# Editing a minibinder against a Trichoplax GrpE homolog

The target is a GrpE protein homolog from Trichoplax.

Target sequence: MSIRSLSQYRTKLTNTSTNPEDQSSKKDSAEADANIAQIQEELRETRDKYLRTLAEIENMRERTVRQINDAKMYAIQNFSKDIIAVADILEKATESVPQQEIASAAANQHFKSLYEGLKLTESQLQKVFSAHGLRKIYPINEKFDPNFHEALFQVENGEKPDGSIAQVSKAGYLLHGRTLRPAMVGVTKAP

Starting binder: SNSYRDALKEIARNLFLFLATFFKAAGMPDDRIFSLLHDMFKEEFPQLSDDELRRAWDEFRRQ

Computed backbone of the complex, before any changes:
Amino acid sequence: MSIRSLSQYRTKLTNTSTNPEDQSSKKDSAEADANIAQIQEELRETRDKYLRTLAEIENMRERTVRQINDAKMYAIQNFSKDIIAVADILEKATESVPQQEIASAAANQHFKSLYEGLKLTESQLQKVFSAHGLRKIYPINEKFDPNFHEALFQVENGEKPDGSIAQVSKAGYLLHGRTLRPAMVGVTKAP
Amino acid sequence: SNSYRDALKEIARNLFLFLATFFKAAGMPDDRIFSLLHDMFKEEFPQLSDDELRRAWDEFRRQ
């Protein structure tokens, strides 16, 4: 679209003389000047609306990206609640092996390899969890914090400050820093 | 019904079979193995019925 004409058109009209025959020409010139001014104001308003619309689009884009990232971050919440039971069972199973049976000579080598493989599997599972924002917490000897821990019982212990975690019955889990399951703990109490 | 929950049930069943094999290799008597695994799995996977756990146990013993 050519926009060359408006500026040139205005320049031509401003050179009009004050001759009486020019009264009709003056009126034409004044009308053309008013039309040019109106077009210029409409162009300015359209440009301003365009710039505001661009800003609104960018704000909407930023909100949408944030919403998508939040959805991706927490998409695995229900799955995570279910899968940590597998981690719990693996941990409980390895804790349930009597030390005497680990020490048996002939079965010792085969069973030891199986047991060590199971421990390695536990470790690898926790690494995969951590890579996806699912982090195990085992807060032994830490200060009790109700945001992350649930106190199931008290333990008399004069050697540690009151409100320290003396025992962890069940590990807790965080998903991207939000408590998915609190650690189930016993806390210290002065006698 | 949720298909990922069905998949989790199958994972739990396979884990039960694996741990039964593991504890047998450790020398644990069958009655102790079942009691231990039943208690663990009822606590951690309450969506598995007693019948489902018994069927998994019967499958282990046939192997």
């Amino acid at each position: 679209m050519s926009i060359r004409s408006l500026s040139q058109y205005r320049t031509k009209l401003t050179n009009t003389s004050t001759n009486p025959e020019d009264q009709s020409s003056k009126k034409d010139s004044a009308e053309a000047d008013a039309n040019i001014a109106q077009i210029q104001e409409e162009l300015r308003e359209t440009r301003d609306k365009y710039l505001r619309t661009l800003a609104e689009i960018e704000n909407m884009r930023e909100r949408t990206v944030r919403q998508i990232n939040d959805a991706k971050m927490y998409a695995i919440q229900n799955f995570s609640k279910d899968i940590i039971a597998v981690a719990d069972i693996l941990e409980k199973a390895t804790e349930s092996v009597p030390q005497q049976e680990i020490a048996s000579a002939a079965a010792n080598q085969h069973f030891k390899s199986l047991y060590e493989g199971l421990k390695l599997t536990e470790s690898q599972l926790q690494k995969v969890f951590s890579a996806h924002g699912l982090r195990k917490i085992y807060p032994i000897n830490e200060k009790f914090d109700p945001n992350f821990h649930e106190a199931l019982f008290q333990v008399e212990n004069g050697e540690k400050p009151d409100g320290s975690i003396a025992q962890v019955s069940k590990a807790g889990y965080l998903l991207h820093g939000r408590t998915l399951r609190p650690a189930m703990v016993g806390v210290t109490k002065a006698p | 019904s949720n298909s990922y929950r069905d998949a989790l049930k199958e994972i739990a069943r396979n884990l039960f079979l694996f741990l039964a094999t593991f504890f047998k290799a450790a020398g644990m008597p069958d009655d102790r193995i079942f009691s231990l695994l039943h208690d663990m799995f009822k606590e951690e996977f309450p969506q598995l019925s007693d019948d489902e756990l018994r069927r998994a146990w019967d499958e282990f013993r046939r192997q």

Every structure and every effect on binding here is a computational prediction, not a measurement.

## Leu8→Asn

Leu8, in the binder's first helix, rests against the target's Asp82. Is Leu8→Asn likely to strengthen binding?

No, it probably weakens it, so the starting binder remains the baseline. The complex can no longer be modelled with confidence. Asparagine could hydrogen-bond to aspartate, but leucine's nonpolar bulk may matter more here.

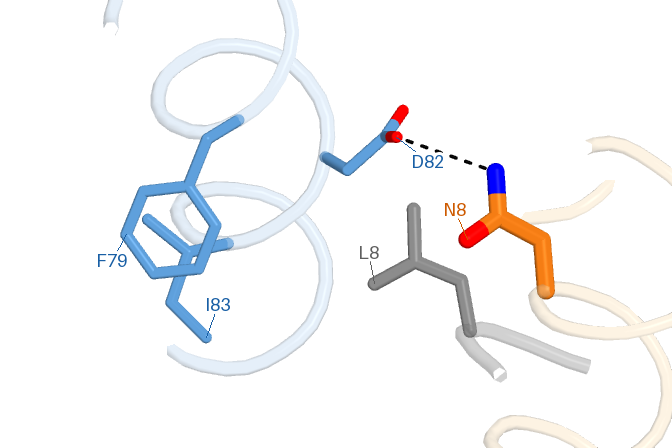
Leu8→Asn near the target's Phe79, Asp82 and Ile83, with the old side chain gray, the new one orange and target residues blue. Dashes in these pictures mark polar contacts in a single prediction; the text counts only contacts that most of the models share.

## Phe41→Leu

Phe41, in the binder's second helix, leans on the target's Ile89. Does the Phe41→Leu design bind less well than the baseline?

Yes, less well by prediction, and it is dropped. Its placement on the target is uncertain. Leucine is still hydrophobic, but may be too short to fill the same space.

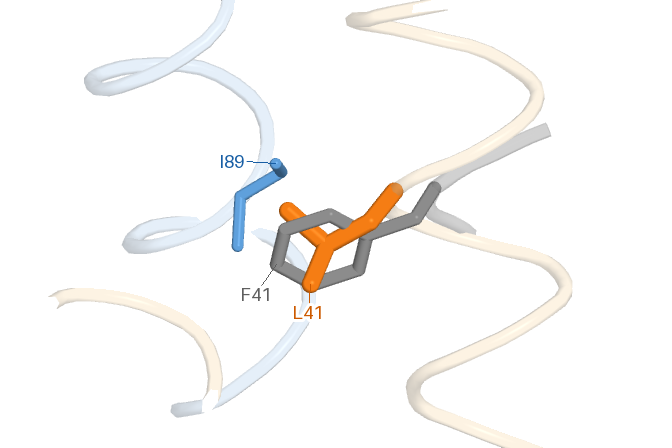
Phe41→Leu beside the target's Ile89.

## Phe23→Trp and Phe41→His

The binder's Phe23, in the first helix, covers the target's Ala93 and Ser96, while Phe41 meets the target's Ile89. Does a design with Phe23→Trp and Phe41→His retain, exceed or fall short of the baseline's binding?

It is predicted to fall short, and the baseline stands. No reliable binding arrangement emerges. Tryptophan may crowd its site, or polar histidine may suit isoleucine poorly; either could be responsible.

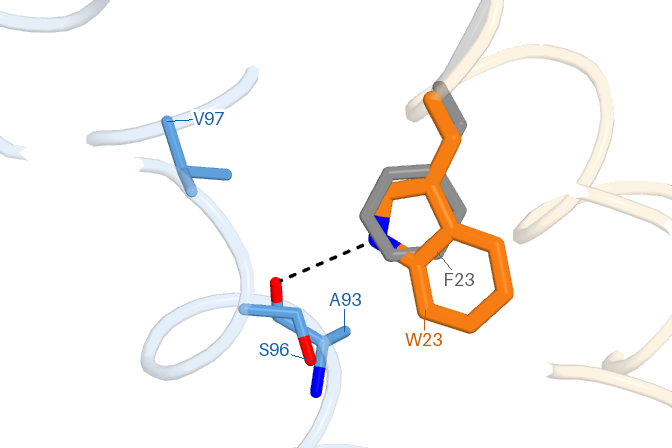
Phe23→Trp with the target's Ala93, Ser96 and Val97.

## Thr21→Glu

Thr21, in the binder's first helix, has no consistent contact with the target. Would you expect Thr21→Glu to loosen the binder's hold?

No, the predicted hold tightens, and this becomes the baseline. Glu21 has no consistent partner either, though the binder's Met40 now reaches the target's Ala93. The contacts do not readily explain the gain. Perhaps the helix is steadier without threonine, whose β-branched side chain is a poor helix former.

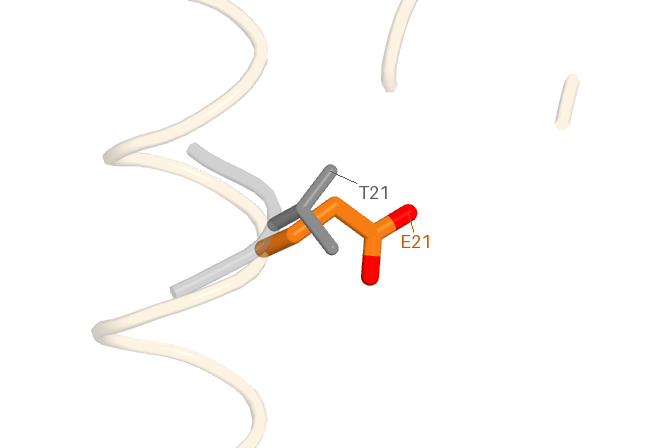
Thr21→Glu, with no target residue close enough to be drawn.

## Phe23→His and Ala25→Ser

In the binder's first helix, Phe23 lies over the target's Ala93 and Ser96, and Ala25 touches the target's Phe111. Is pairing Phe23→His with Ala25→Ser affinity-enhancing, affinity-reducing or neutral?

Strongly affinity-reducing, the prediction says, so neither edit is kept. The binder cannot be placed with any certainty. Both edits put polar groups on largely nonpolar surface, plausibly giving up water without finding new partners.

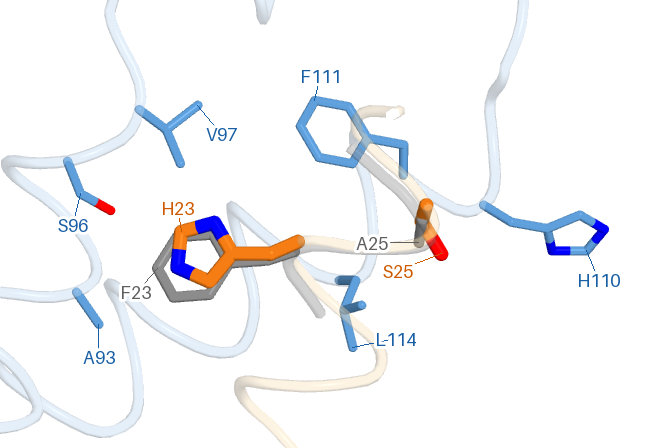
Phe23→His and Ala25→Ser near the target's Ala93, Ser96, Val97 and Phe111.

## Phe41→Met

The binder's Phe41 sits against the target's Ile89. In which direction does Phe41→Met shift affinity?

Neither: affinity is likely about unchanged, and the baseline keeps phenylalanine. Met41 preserves the Ile89 contact. Elsewhere, the binder's Leu15 meets the target's Val86, and Glu21 hydrogen-bonds to the target's His110. A ring seems unnecessary here, and methionine's long, flexible chain may reach where leucine cannot.

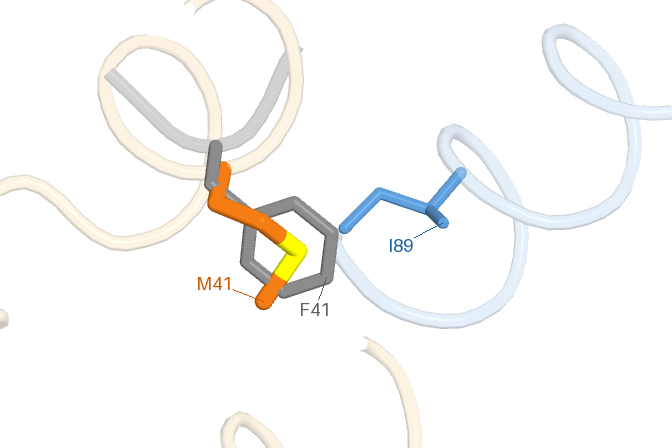
Phe41→Met next to the target's Ile89.

## Phe23→Leu and Leu36→Thr

The binder's Phe23 contacts the target's Ala93 and Ser96, and Leu36, in the second helix, grazes that same serine. Are Phe23→Leu and Leu36→Thr together likely to strengthen binding?

No, they probably weaken it, and both are discarded. Leu23 only brushes Ser96, and Thr36 makes no lasting contact. The binder's Met40 also loses the target's Ala93, and Glu43 loses a salt bridge to the target's Lys170. The smaller side chains may leave this patch underfilled, though their separate effects are unknown.

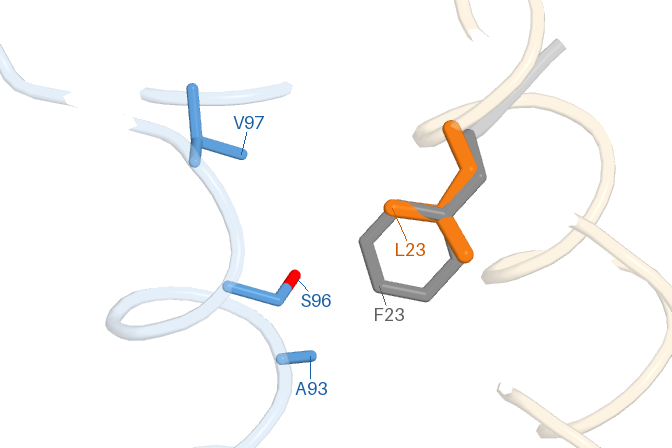
Phe23→Leu near the target's Ala93, Ser96 and Val97.

## Arg5→Tyr and Phe22→Lys

In the binder's first helix, Arg5 forms a salt bridge with the target's Asp82, and Phe22 nestles among the target's Val97, Phe111, Leu114, Tyr115 and Leu118. Does a design with Arg5→Tyr and Phe22→Lys bind less well than the baseline?

Yes, computed binding is weaker, and the baseline stays. Tyr5 finds no regular partner, Lys22 keeps only Leu114, and neighbouring contacts rearrange. A charged lysine is probably a poor occupant of this hydrophobic pocket, but the lost salt bridge could also contribute.

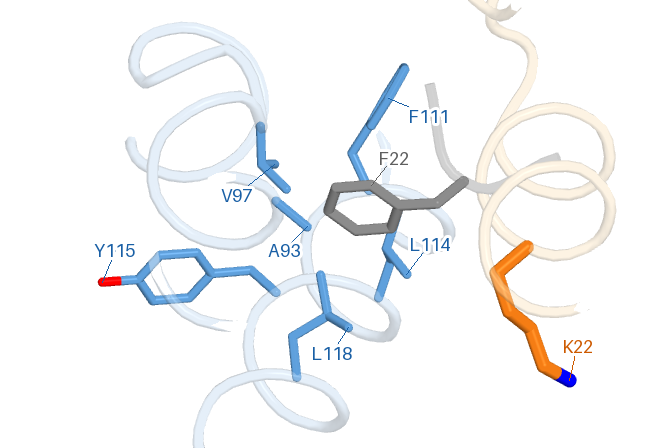
Phe22→Lys among the target's Val97, Phe111, Leu114, Tyr115 and Leu118.

## Tyr4→Leu and Glu44→Lys

Tyr4, in the binder's first helix, touches the target's Phe79 and hydrogen-bonds to Asp82 and the Asn78 backbone. Glu44, in the second helix, lies along the target's Ala85, Ile89 and like-charged Asp88, forming salt bridges with Lys92 and Lys170. With Tyr4→Leu and Glu44→Lys, does binding match, exceed or fall short of the baseline?

It is expected to fall short, so the pair is set aside. Leu4 keeps Phe79 but loses the hydrogen bonds. Lys44 pairs with Asp88, yet now faces the positive Lys170, and the binder's Glu43 loses its bridge to that lysine. Relieving one repulsion may simply create another, although either edit could explain the decline.

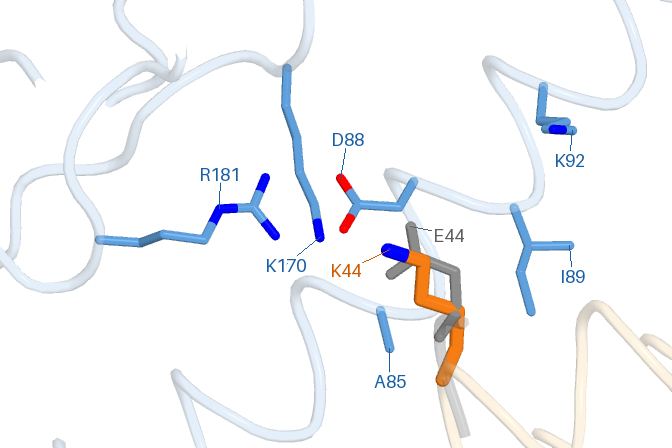
Glu44→Lys near the target's Asp88, Ile89, Lys92, Lys170 and Arg181.

## Phe22→Trp

The binder's Phe22 fills the pocket lined by the target's Val97, Phe111, Leu114, Tyr115 and Leu118. Would you expect Phe22→Trp to loosen the hold?

Yes, the modelled hold loosens sharply, and phenylalanine stays. The prediction no longer settles on a trustworthy complex. The pocket probably lacks room for tryptophan's double ring, suggesting that shape matters as well as hydrophobicity.

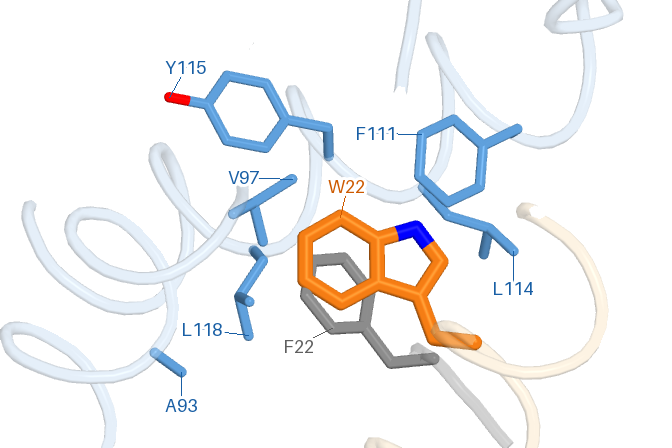
Phe22→Trp amid the target's Val97, Phe111, Leu114, Tyr115 and Leu118.

## Ala25→Phe and Glu43→Trp

The binder's Ala25 abuts the target's Phe111, while Glu43, in the second helix, forms salt bridges with the target's Lys92 and Lys170. Do Ala25→Phe and Glu43→Trp together enhance affinity, reduce it or leave it alone?

They greatly reduce predicted affinity, and neither is carried forward. Where the binder would sit becomes unclear. Phenylalanine may not fit where a methyl group does, and tryptophan cannot supply glutamate's negative charge. The design does not separate these possibilities.

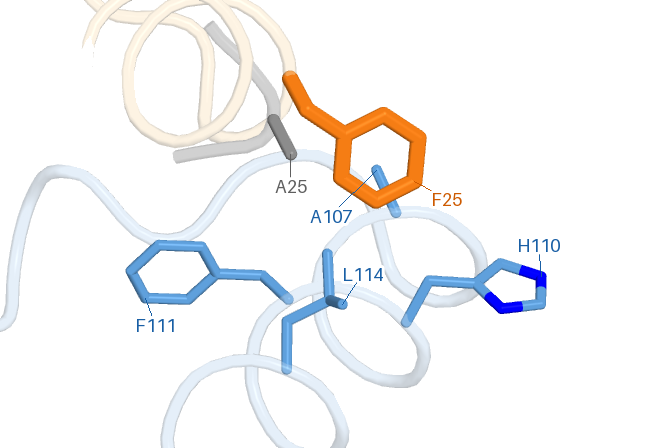
Ala25→Phe near the target's Ala107, His110, Phe111 and Leu114.

## Met28→Trp

Met28, in the loop between the binder's first and second helices, just skims the target's Ser96. Which way does Met28→Trp move affinity?

Upward: predicted affinity rises by a large margin, making this the new baseline. Trp28 lies against the target's Ser96 and Val97 and hydrogen-bonds to Glu101. The binder's Phe18 and Leu19 also pick up the target's Leu118, and Glu21 bonds to the target's His110. The loop apparently has room for an indole, which offers both a broad nonpolar face and an NH donor.

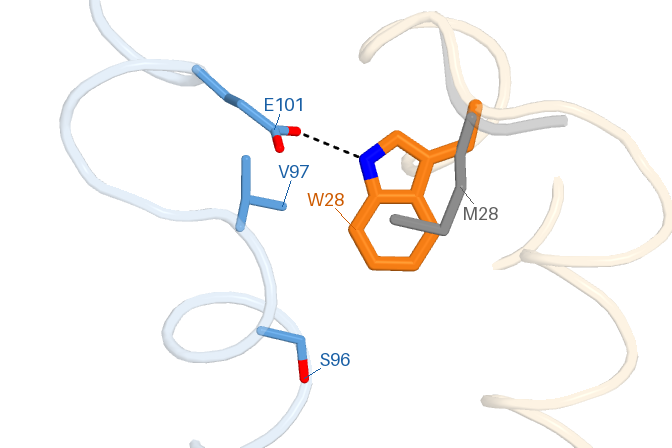
Met28→Trp with the target's Ser96, Val97 and Glu101.

## Leu19→Val and Leu36→Lys

Leu19, in the binder's first helix, contacts the target's Ala93 and Leu118, while Leu36 lightly touches the target's Ser96. Is combining Leu19→Val with Leu36→Lys likely to strengthen binding?

Yes, likely, and both edits join the baseline. Val19 keeps Ala93 but releases Leu118, and Lys36 still only grazes Ser96. The binder's Phe22 adds the target's Ala93 and Thr94, although Glu44 loses its bridge to the target's Lys92 and Phe45 leaves the target's Ile89. Smaller valine may let Phe22 settle more fully, and lysine may suit a peripheral site, but neither can be credited alone.

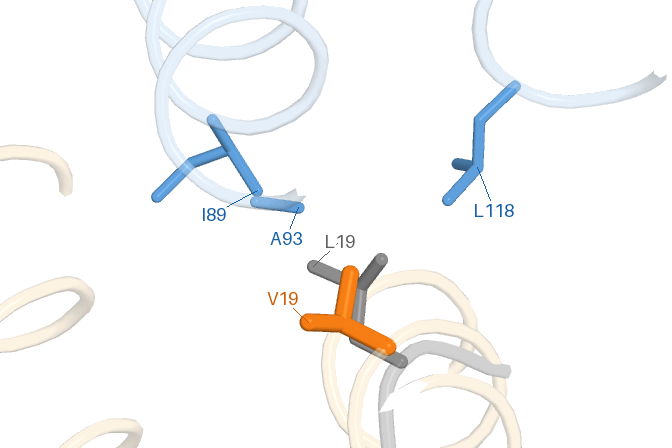
Leu19→Val near the target's Ile89, Ala93 and Leu118.

## Leu8→His

The binder's Leu8 still rests on the target's Asp82. Does the Leu8→His design bind less well than the baseline?

Yes, it is predicted to bind less well, and leucine remains. His8 keeps the Asp82 contact, while the binder's Lys36 and Phe45 gain contact with the target's Ser96 and Ile89, respectively. These contacts do not explain the drop, but together with the asparagine result it suggests that position 8 prefers a nonpolar side chain.

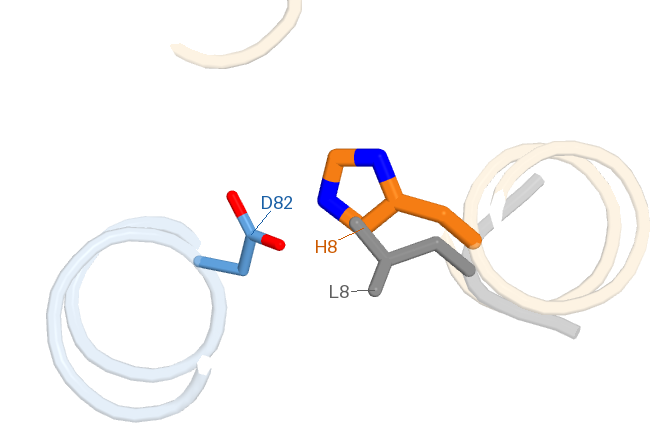
Leu8→His beside the target's Asp82.

## Glu21→Met

The binder's Glu21 now hydrogen-bonds to the target's His110. Does Glu21→Met retain, exceed or fall short of the baseline's binding?

It roughly retains the predicted binding, so the baseline keeps glutamate. Met21 gives up the hydrogen bond and only brushes the target's Leu114. That bond therefore looks dispensable. Glutamate and methionine both favor helices, which may be what counts here.

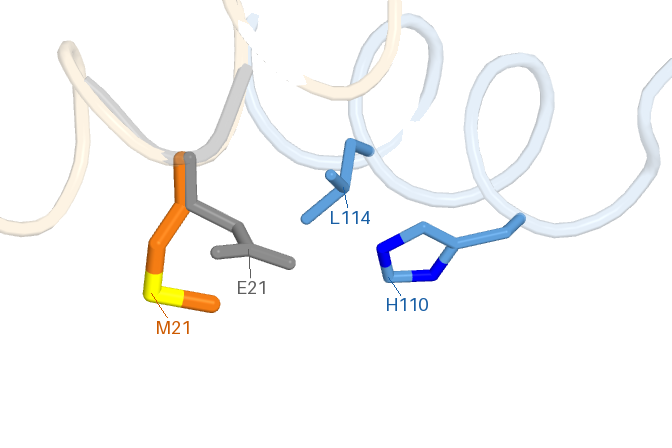
Glu21→Met near the target's His110 and Leu114.

## What this target wants from a binder

The best design carries Leu19→Val, Thr21→Glu, Met28→Trp and Leu36→Lys. It is predicted to bind far better than the starting binder, with a confidently modelled interface.

Final binder: SNSYRDALKEIARNLFLFVAEFFKAAGWPDDRIFSKLHDMFKEEFPQLSDDELRRAWDEFRRQ

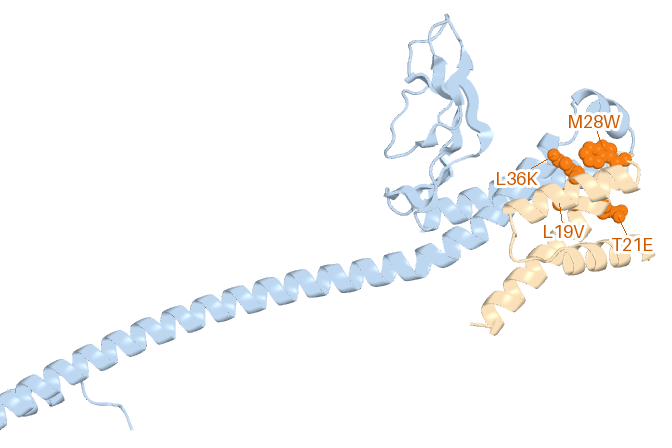
The final complex, with the target pale blue, the binder pale orange and side chains that differ from the start as orange spheres.

The predictions favor a closely fitted hydrophobic center. The binder's Phe22 occupies the pocket formed by the target's Val97, Phe111, Leu114, Tyr115 and Leu118, flanked by Phe18, Val19, Phe23 and the small Ala25 and Ala26. The clearest gain comes from Trp28, which extends this patch over the target's Ser96 and Val97 and bonds to Glu101.

They also favor phenylalanine or methionine at binder position 41 against the target's Ile89, leucine at 8, and glutamate or methionine at 21. Less certainly, since the evidence comes from paired edits, they favor Lys36, keeping Tyr4 and Arg5 near the target's Asp82, and keeping the acidic Glu43 and Glu44 near the target's Lys92 and Lys170.

The edits they disfavor on their own are tryptophan at binder position 22, leucine at 41, and polar residues at 8. Every design that puts lysine at 22 or replaces Phe23 or Ala25 also fares worse, though always with a second edit present.